# Shaping a minibinder against a tyrosine recombinase

The starting design is a helical minibinder of 75 residues, set against a tyrosine recombinase from Enterobacterales, possibly a single domain of it.

Target: MPNRRYLTESEVHRLLVAAKQGRNPERDCCLIWMCYIHGCRVSEISHWRLSDVDFASECIYIHRLKNGFSTIHPLYPIEKEVLFSWIAKRSSYKNAESDWVFLSRNGNRISRQVMTPTY

Starting design: MEYEDFLEYIEELKESDNPFYRAIAEVFEQEFEEYEELLEENGDEDQEELEEEFYEEFQENLEFFQDLMDFIDDD

Folding the sequences together gives this model.
Amino acid sequence: MPNRRYLTESEVHRLLVAAKQGRNPERDCCLIWMCYIHGCRVSEISHWRLSDVDFASECIYIHRLKNGFSTIHPLYPIEKEVLFSWIAKRSSYKNAESDWVFLSRNGNRISRQVMTPTY
Amino acid sequence: MEYEDFLEYIEELKESDNPFYRAIAEVFEQEFEEYEELLEENGDEDQEELEEEFYEEFQENLEFFQDLMDFIDDD
């Protein structure tokens, strides 16, 4: 059950402005939009594969981490825009031959960073 | 969470070198302002309920933002 409908569009926009100031603006903007639109956990989106994105049919095949169920979701215009922008930039990242949609700068699938400096 | 702890936390986020934390601070400041407006529009009898709802929602949003930050902080 999605329970991340606590953000307004303006709140997402603030995060997107911050992403554009960071080291990975296209990737992070795309990630933020996908979290918002699909109500998916970041950990689920981190496992998206390019082979599951179908631009011609304008849909994405989303795999749930639990139970292995998969669903087909339409790609709205903003999703297509941010995915296209990120995928174009992604070609310059290490290990761009990988099928993972979201890559770290080291060429790995993006993953949780365990460092928690705020106490 | 108490009001003073909330304000101290938000101030820490506003002073961060990380633009994401500054953006998160702005989000929470806006939500707090909306909450204060609700307090002014309601009687004293509703204050505890409104406060409880605000901090519960804040905690859920904080968890969401922190989870996002843990993934996009690419060292």

Binder helix 2 lies along the target helix bearing E11, R14 and A18, while helix 3 runs from target L7 past V42 to the loop around R112. Every structure and binding outcome here is computed, not measured. Each variant is compared with its parent, the best design so far.

## Contacts along helices 2 and 3

Q: Binder E26 forms a salt bridge with target R14, and D67 forms one with target R112. What does E26→W + D67→L do?

A: Predicted affinity falls. W26 packs against target E11 and R14, and L67 against R112, but both bridges disappear, as does binder Q30's hydrogen bond to R14. Nonpolar contact probably compensates poorly for charge pairing.

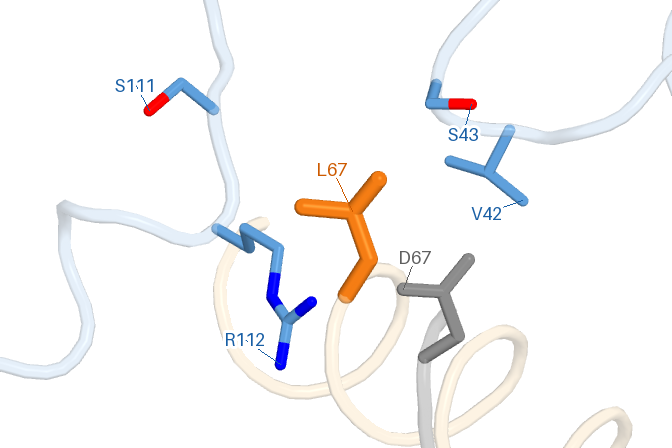
D67→L near target V42, S43 and R112, with the old side chain gray, the new one orange and target residues blue. Throughout, dashed lines are the polar contacts of just the one model drawn; only those that persist from model to model count as bonds in the text.

Q: F20, in helix 2, nestles among target L15, A18, A19 and I32. How does F20→G fare?

A: Predicted affinity falls sharply, and the binder cannot be placed reliably. Glycine likely leaves this hydrophobic patch uncovered and may also loosen the helix.

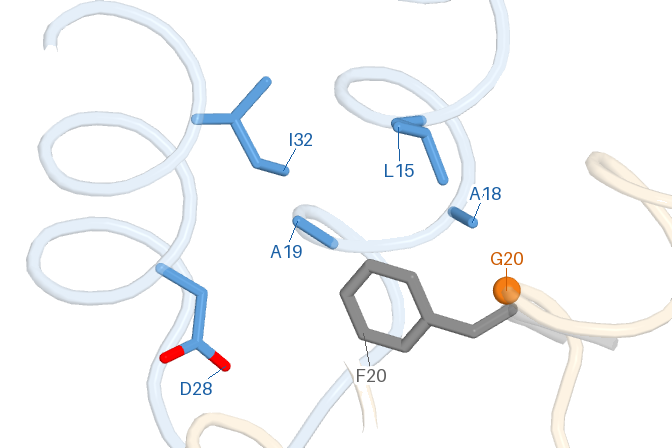
F20→G beside target L15, A18, A19 and I32.

Q: Q30 hydrogen-bonds to target R14, while F71 lies against target V42, S43, S46 and I110 through R112. What follows from Q30→H + F71→E?

A: The variant scores far below the parent, with no dependable pose. Replacing a well-enclosed ring with a charge is the likelier cause, though the substitutions are not separated.

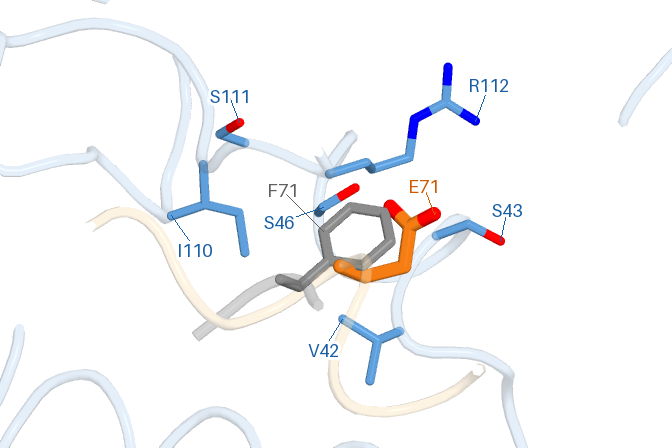
F71→E among target V42, S43, S46, I110 and R112.

Q: D70 bridges to target R112 and shares a backbone hydrogen bond with Q113. With Q30 still bonded to target R14, what about Q30→S + D70→N?

A: Predicted affinity is about unchanged. S30 makes no lasting contact, and N70 loses the bridge but retains the packing and backbone bond. Both lost interactions seem dispensable here.

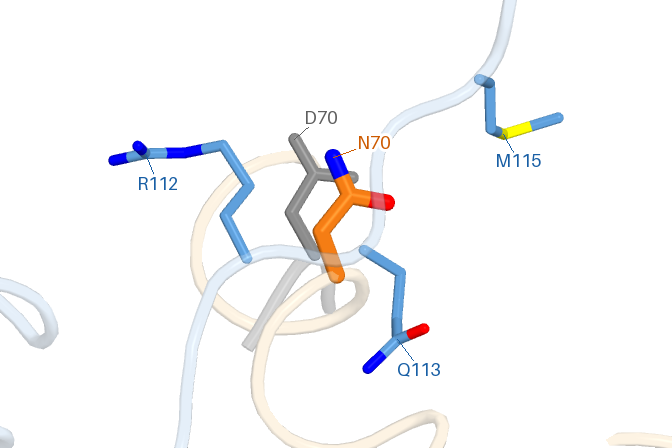
D70→N beside target R112, Q113 and M115.

Q: In helix 3, E60 has no stable partner and F65 rests on target L7. How does E60→I + F65→W compare?

A: It is predicted to bind far more weakly, and its placement is uncertain. Tryptophan may be too bulky beside L7, but isoleucine could contribute.

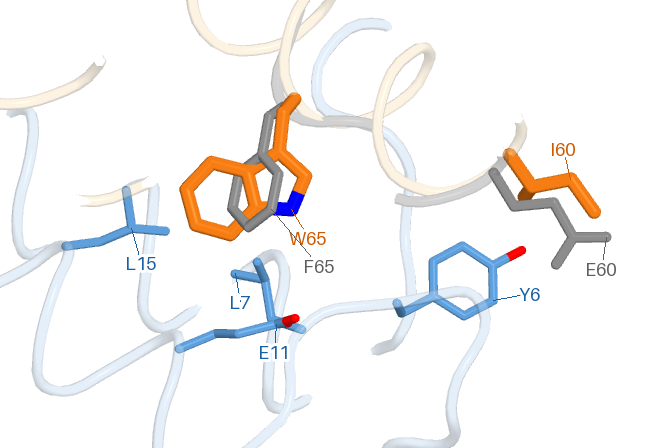
F65→W + E60→I with target Y6, L7, E11 and L15.

Q: In helix 2, A23 touches target R14 and V27 touches target E11. What happens with A23→M + V27→F?

A: Predicted affinity falls steeply, leaving no trustworthy pose. The two helices may lie too close for one or both larger side chains.

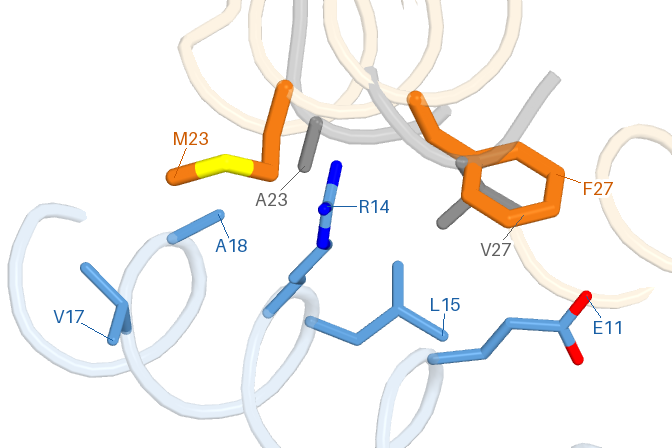
A23→M + V27→F facing target E11, R14, L15 and A18.

## The binder's C-terminal end and outlying positions

Q: D67 pairs with target R112, while D74 pairs with target R27 and touches S104. What does D67→E + D74→N do?

A: Predicted affinity rises, making this the new parent. E67 packs along target R41, V42 and S43, bridging to R41 and hydrogen-bonding to S43. N74 only grazes target Q113, while binder D75 takes over the R27 bridge and binder F64 meets R41. Glutamate's extra reach plausibly helps, though neither substitution is tested alone.

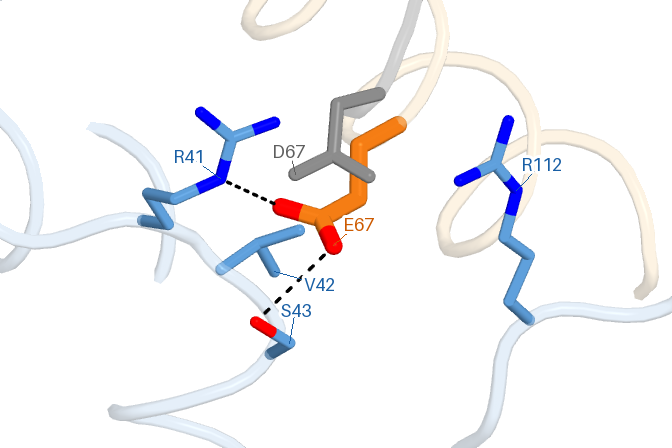
D67→E with target R41, V42, S43 and R112.

Q: E8, in helix 1, has no steady target contact. Terminal D75 bridges to target R27, touches S104 and hydrogen-bonds to N24 and the R105 backbone. How does E8→A + D75→N fare?

A: It scores above the parent and replaces it. N75 gives up the bridge but packs against target S104 and I110, with hydrogen bonds involving R27 and the R105 and S111 backbones. Binder D70 trades its R112 bridge for bonds to the backbone of target Q113 and V114. A neutral amide may suit these loops, although A8, still without contacts, could act indirectly.

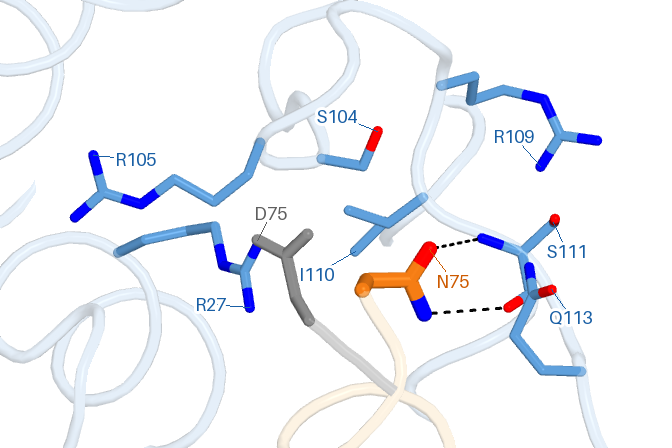
D75→N among target R27, S104, R105, I110 and S111.

Q: E12, in helix 1, has no regular partner, and N61 brushes target R5. What comes of E12→Q + N61→A?

A: The variant is predicted to bind more weakly. Neither new residue holds a contact. Elsewhere, binder I24 meets target L15 and binder E60 pairs with R5, while P19 loses target Q21 and F20 loses I32. The contacts do not clearly explain the decline.

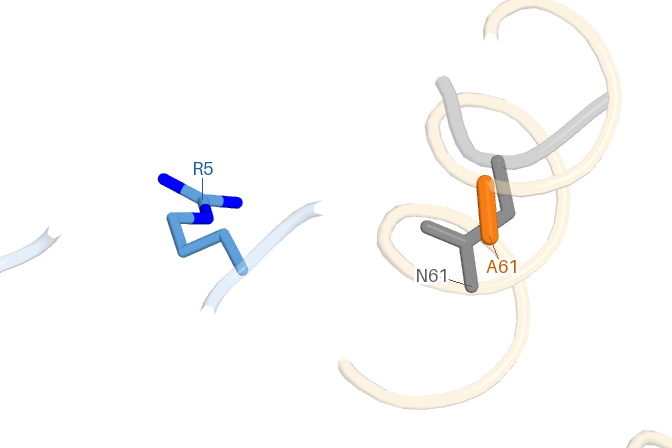
N61→A near target R5.

## Hydrophobic patches and their charged edges

Q: F20 covers the patch around target L15 and I32, and Q66 touches target P117. What about F20→R + Q66→R?

A: This variant scores far below the parent. R20 reaches only target A18, R66 has no stable contact, and binder P19 and E26 lose packing. As with glycine, removing the ring from this nonpolar patch probably accounts for much of the loss.

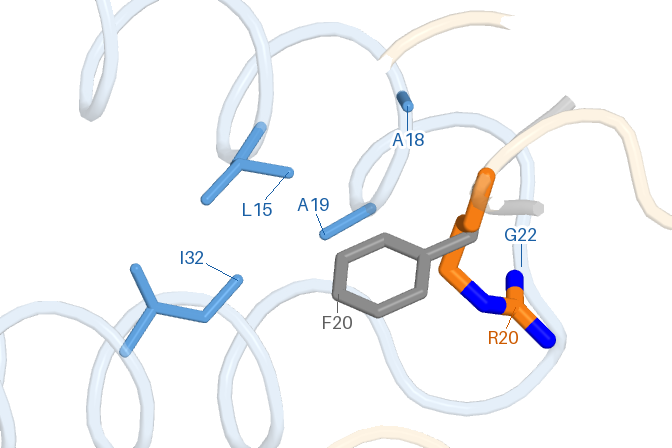
F20→R beside target L15, A18, A19 and I32.

Q: Y9, in helix 1, makes no lasting target contact, while L68 sits on target V42. How does Y9→R + L68→M compare?

A: Predicted affinity falls a long way. M68 adds target I32, and R9 finds no partner. Binder D70 takes the R112 bridge as E67 loses it, and drops its side-chain bond to target Q113. Losing Y9 might disturb the binder's fold, but the contacts cannot settle this.

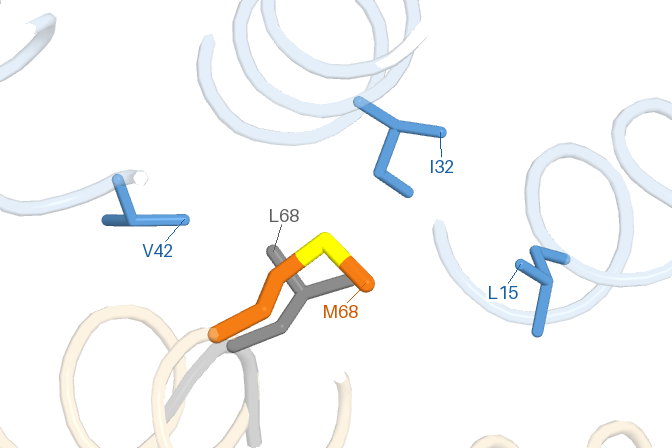
L68→M with target L15, I32 and V42.

Q: E63, in helix 3, just skims target R41. What does E63→I do?

A: The variant scores about level with the parent, which stays. I63 also skims R41, and binder A23 and E26 stop packing against target R14. Position 63 seems peripheral.

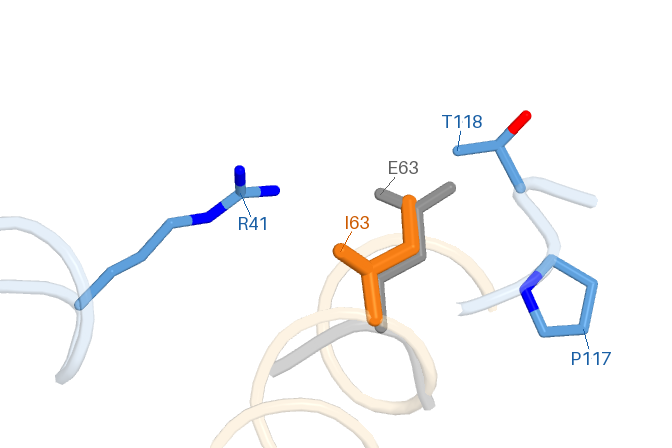
E63→I near target R41, P117 and T118.

Q: Binder E31, in helix 2, sits near target E11, which is also negative. What follows from E31→R?

A: It is predicted to bind more tightly and becomes the parent. R31 bridges to E11 and hydrogen-bonds to the backbone of target Y6, though binder A23 loses R14. Turning repulsion into attraction is the likely reason, and this substitution is made alone.

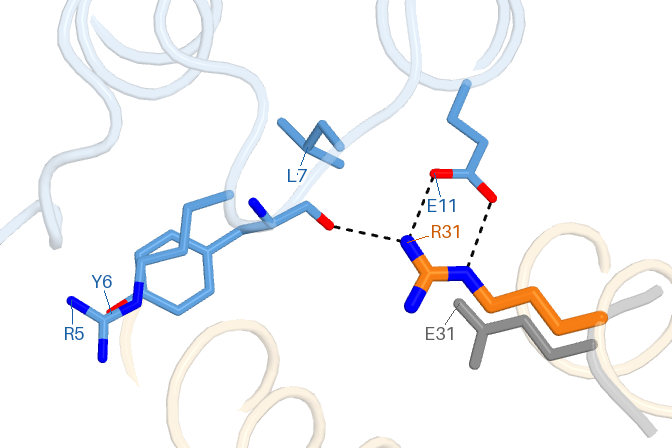
E31→R with target R5, Y6, L7 and E11.

Q: In this parent, E63 forms a salt bridge with target R41. How does E63→D fare?

A: Predicted affinity hardly moves, and the parent is kept. D63 preserves the bridge. Together with the isoleucine result, this suggests a tolerant position.

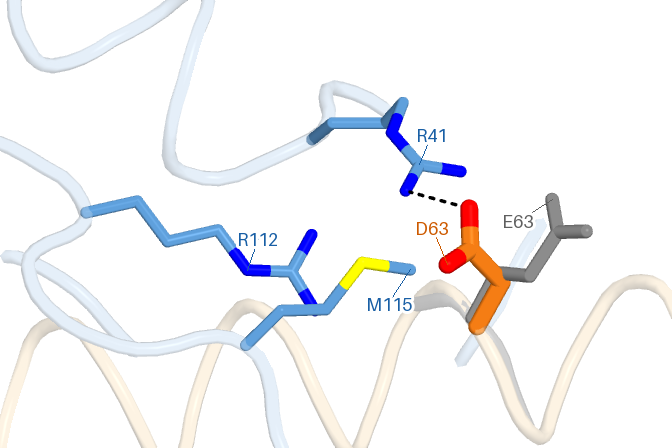
E63→D near target R41, R112 and M115.

## Packing around target V42, I32, L15 and L7

Q: L68 rests against target V42. What happens with L68→W?

A: Predicted affinity falls sharply, and no reliable pose emerges. The rigid double ring probably cannot fit where leucine does.

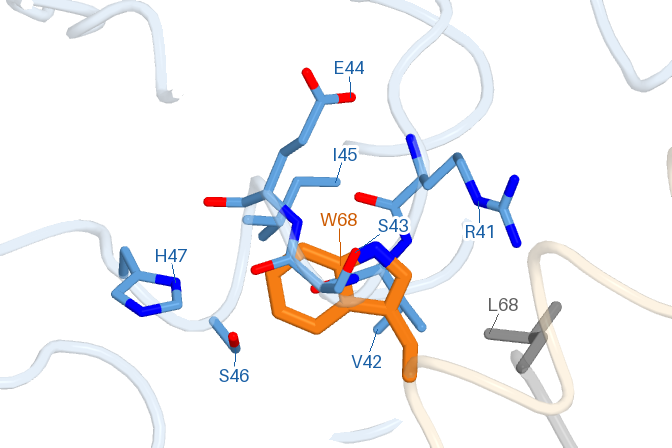
L68→W, laid onto the parent's pose, beside target R41, V42, S43 and S46.

Q: L68 touches target V42, and I72 touches target D28 and I32. What about L68→M + I72→F?

A: The variant roughly matches the parent and is not adopted. M68 adds target I32 and C35, and F72 adds target L31. Binder E63 switches from R41 to R112, E67 trades V42 packing for bonds to the target backbone, and D70 loses a bond to Q113. Gains and losses may cancel. Methionine is tolerable here, which casts more suspicion on Y9→R in the earlier pairing.

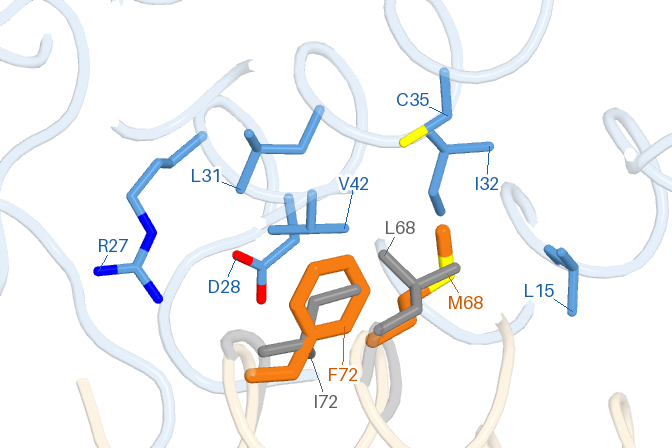
I72→F + L68→M among target D28, L31, I32, C35 and V42.

Q: Binder I24, in helix 2, only lightly contacts target L15. What does I24→N do?

A: The variant is predicted to bind much more weakly. N24 still grazes L15, but binder E67 loses S43 packing, and D70 exchanges its bonds to the Q113 and V114 backbone for an R112 bridge. Such distant shifts suggest that isoleucine supports the binder's own packing.

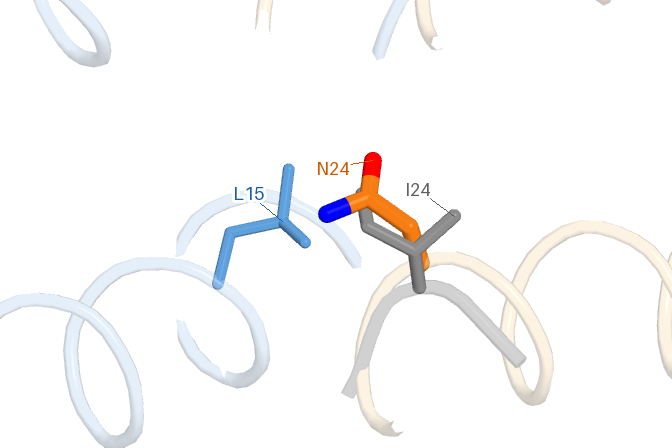
I24→N beside target L15.

Q: F65 lies on target L7, and L68 on target V42. How does F65→L + L68→M compare?

A: It scores below the parent. L65 keeps L7 and M68 adds target C35, but binder F64 loses C35 and E67 stops packing against V42 and S43. Since methionine was tolerated alongside F72, the smaller side chain at 65 is a plausible cause, though not an isolated one.

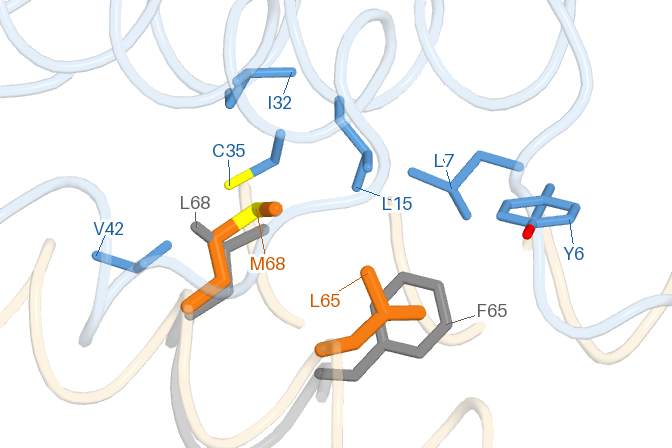
L68→M + F65→L with target L7, L15, C35 and V42.

## What this target wants from a binder

The best design carries E8→A + E31→R + D67→E + D74→N + D75→N. It is predicted to bind far more tightly than the starting design, with a confidently modelled interface.

Final design: MEYEDFLAYIEELKESDNPFYRAIAEVFEQRFEEYEELLEENGDEDQEELEEEFYEEFQENLEFFQELMDFIDNN

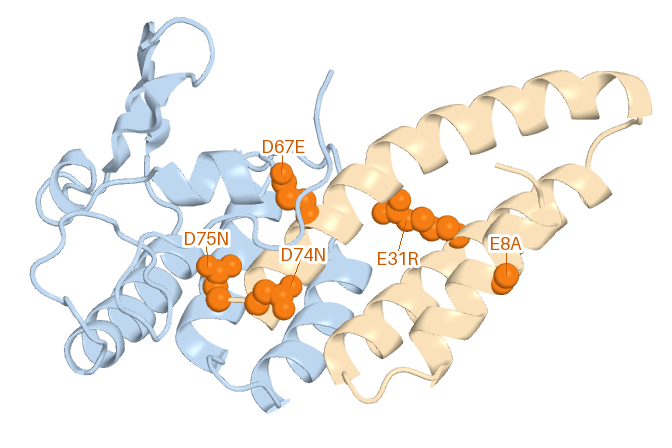
The final complex, with the target pale blue, the binder pale orange and side chains that differ from the start as orange spheres.

The predictions favor well-fitted hydrophobic anchors: binder F20 on target L15, A18, A19 and I32, F64 and F65 by target L7, and F71 between target V42 and the R112 loop. They also favor leucine at 68, with methionine tolerated in one pairing, and isoleucine at 24 despite its slight contact.

Around these anchors, they favor complementary charges: R31 against target E11, E26 against R14, and E67 between R41 and R112. Asparagine at 75 appears to suit the target's loop backbones, though of the retained substitutions only E31→R is shown to help alone. Position 63 is permissive, and 30 and 70 accept modest polar replacements.

The computed results argue against glycine at 20, tryptophan at 68 and asparagine at 24. Paired substitutions also caution against charge at 20 or 71, enlarging 23 and 27 together, resizing F65 and replacing Y9 with arginine.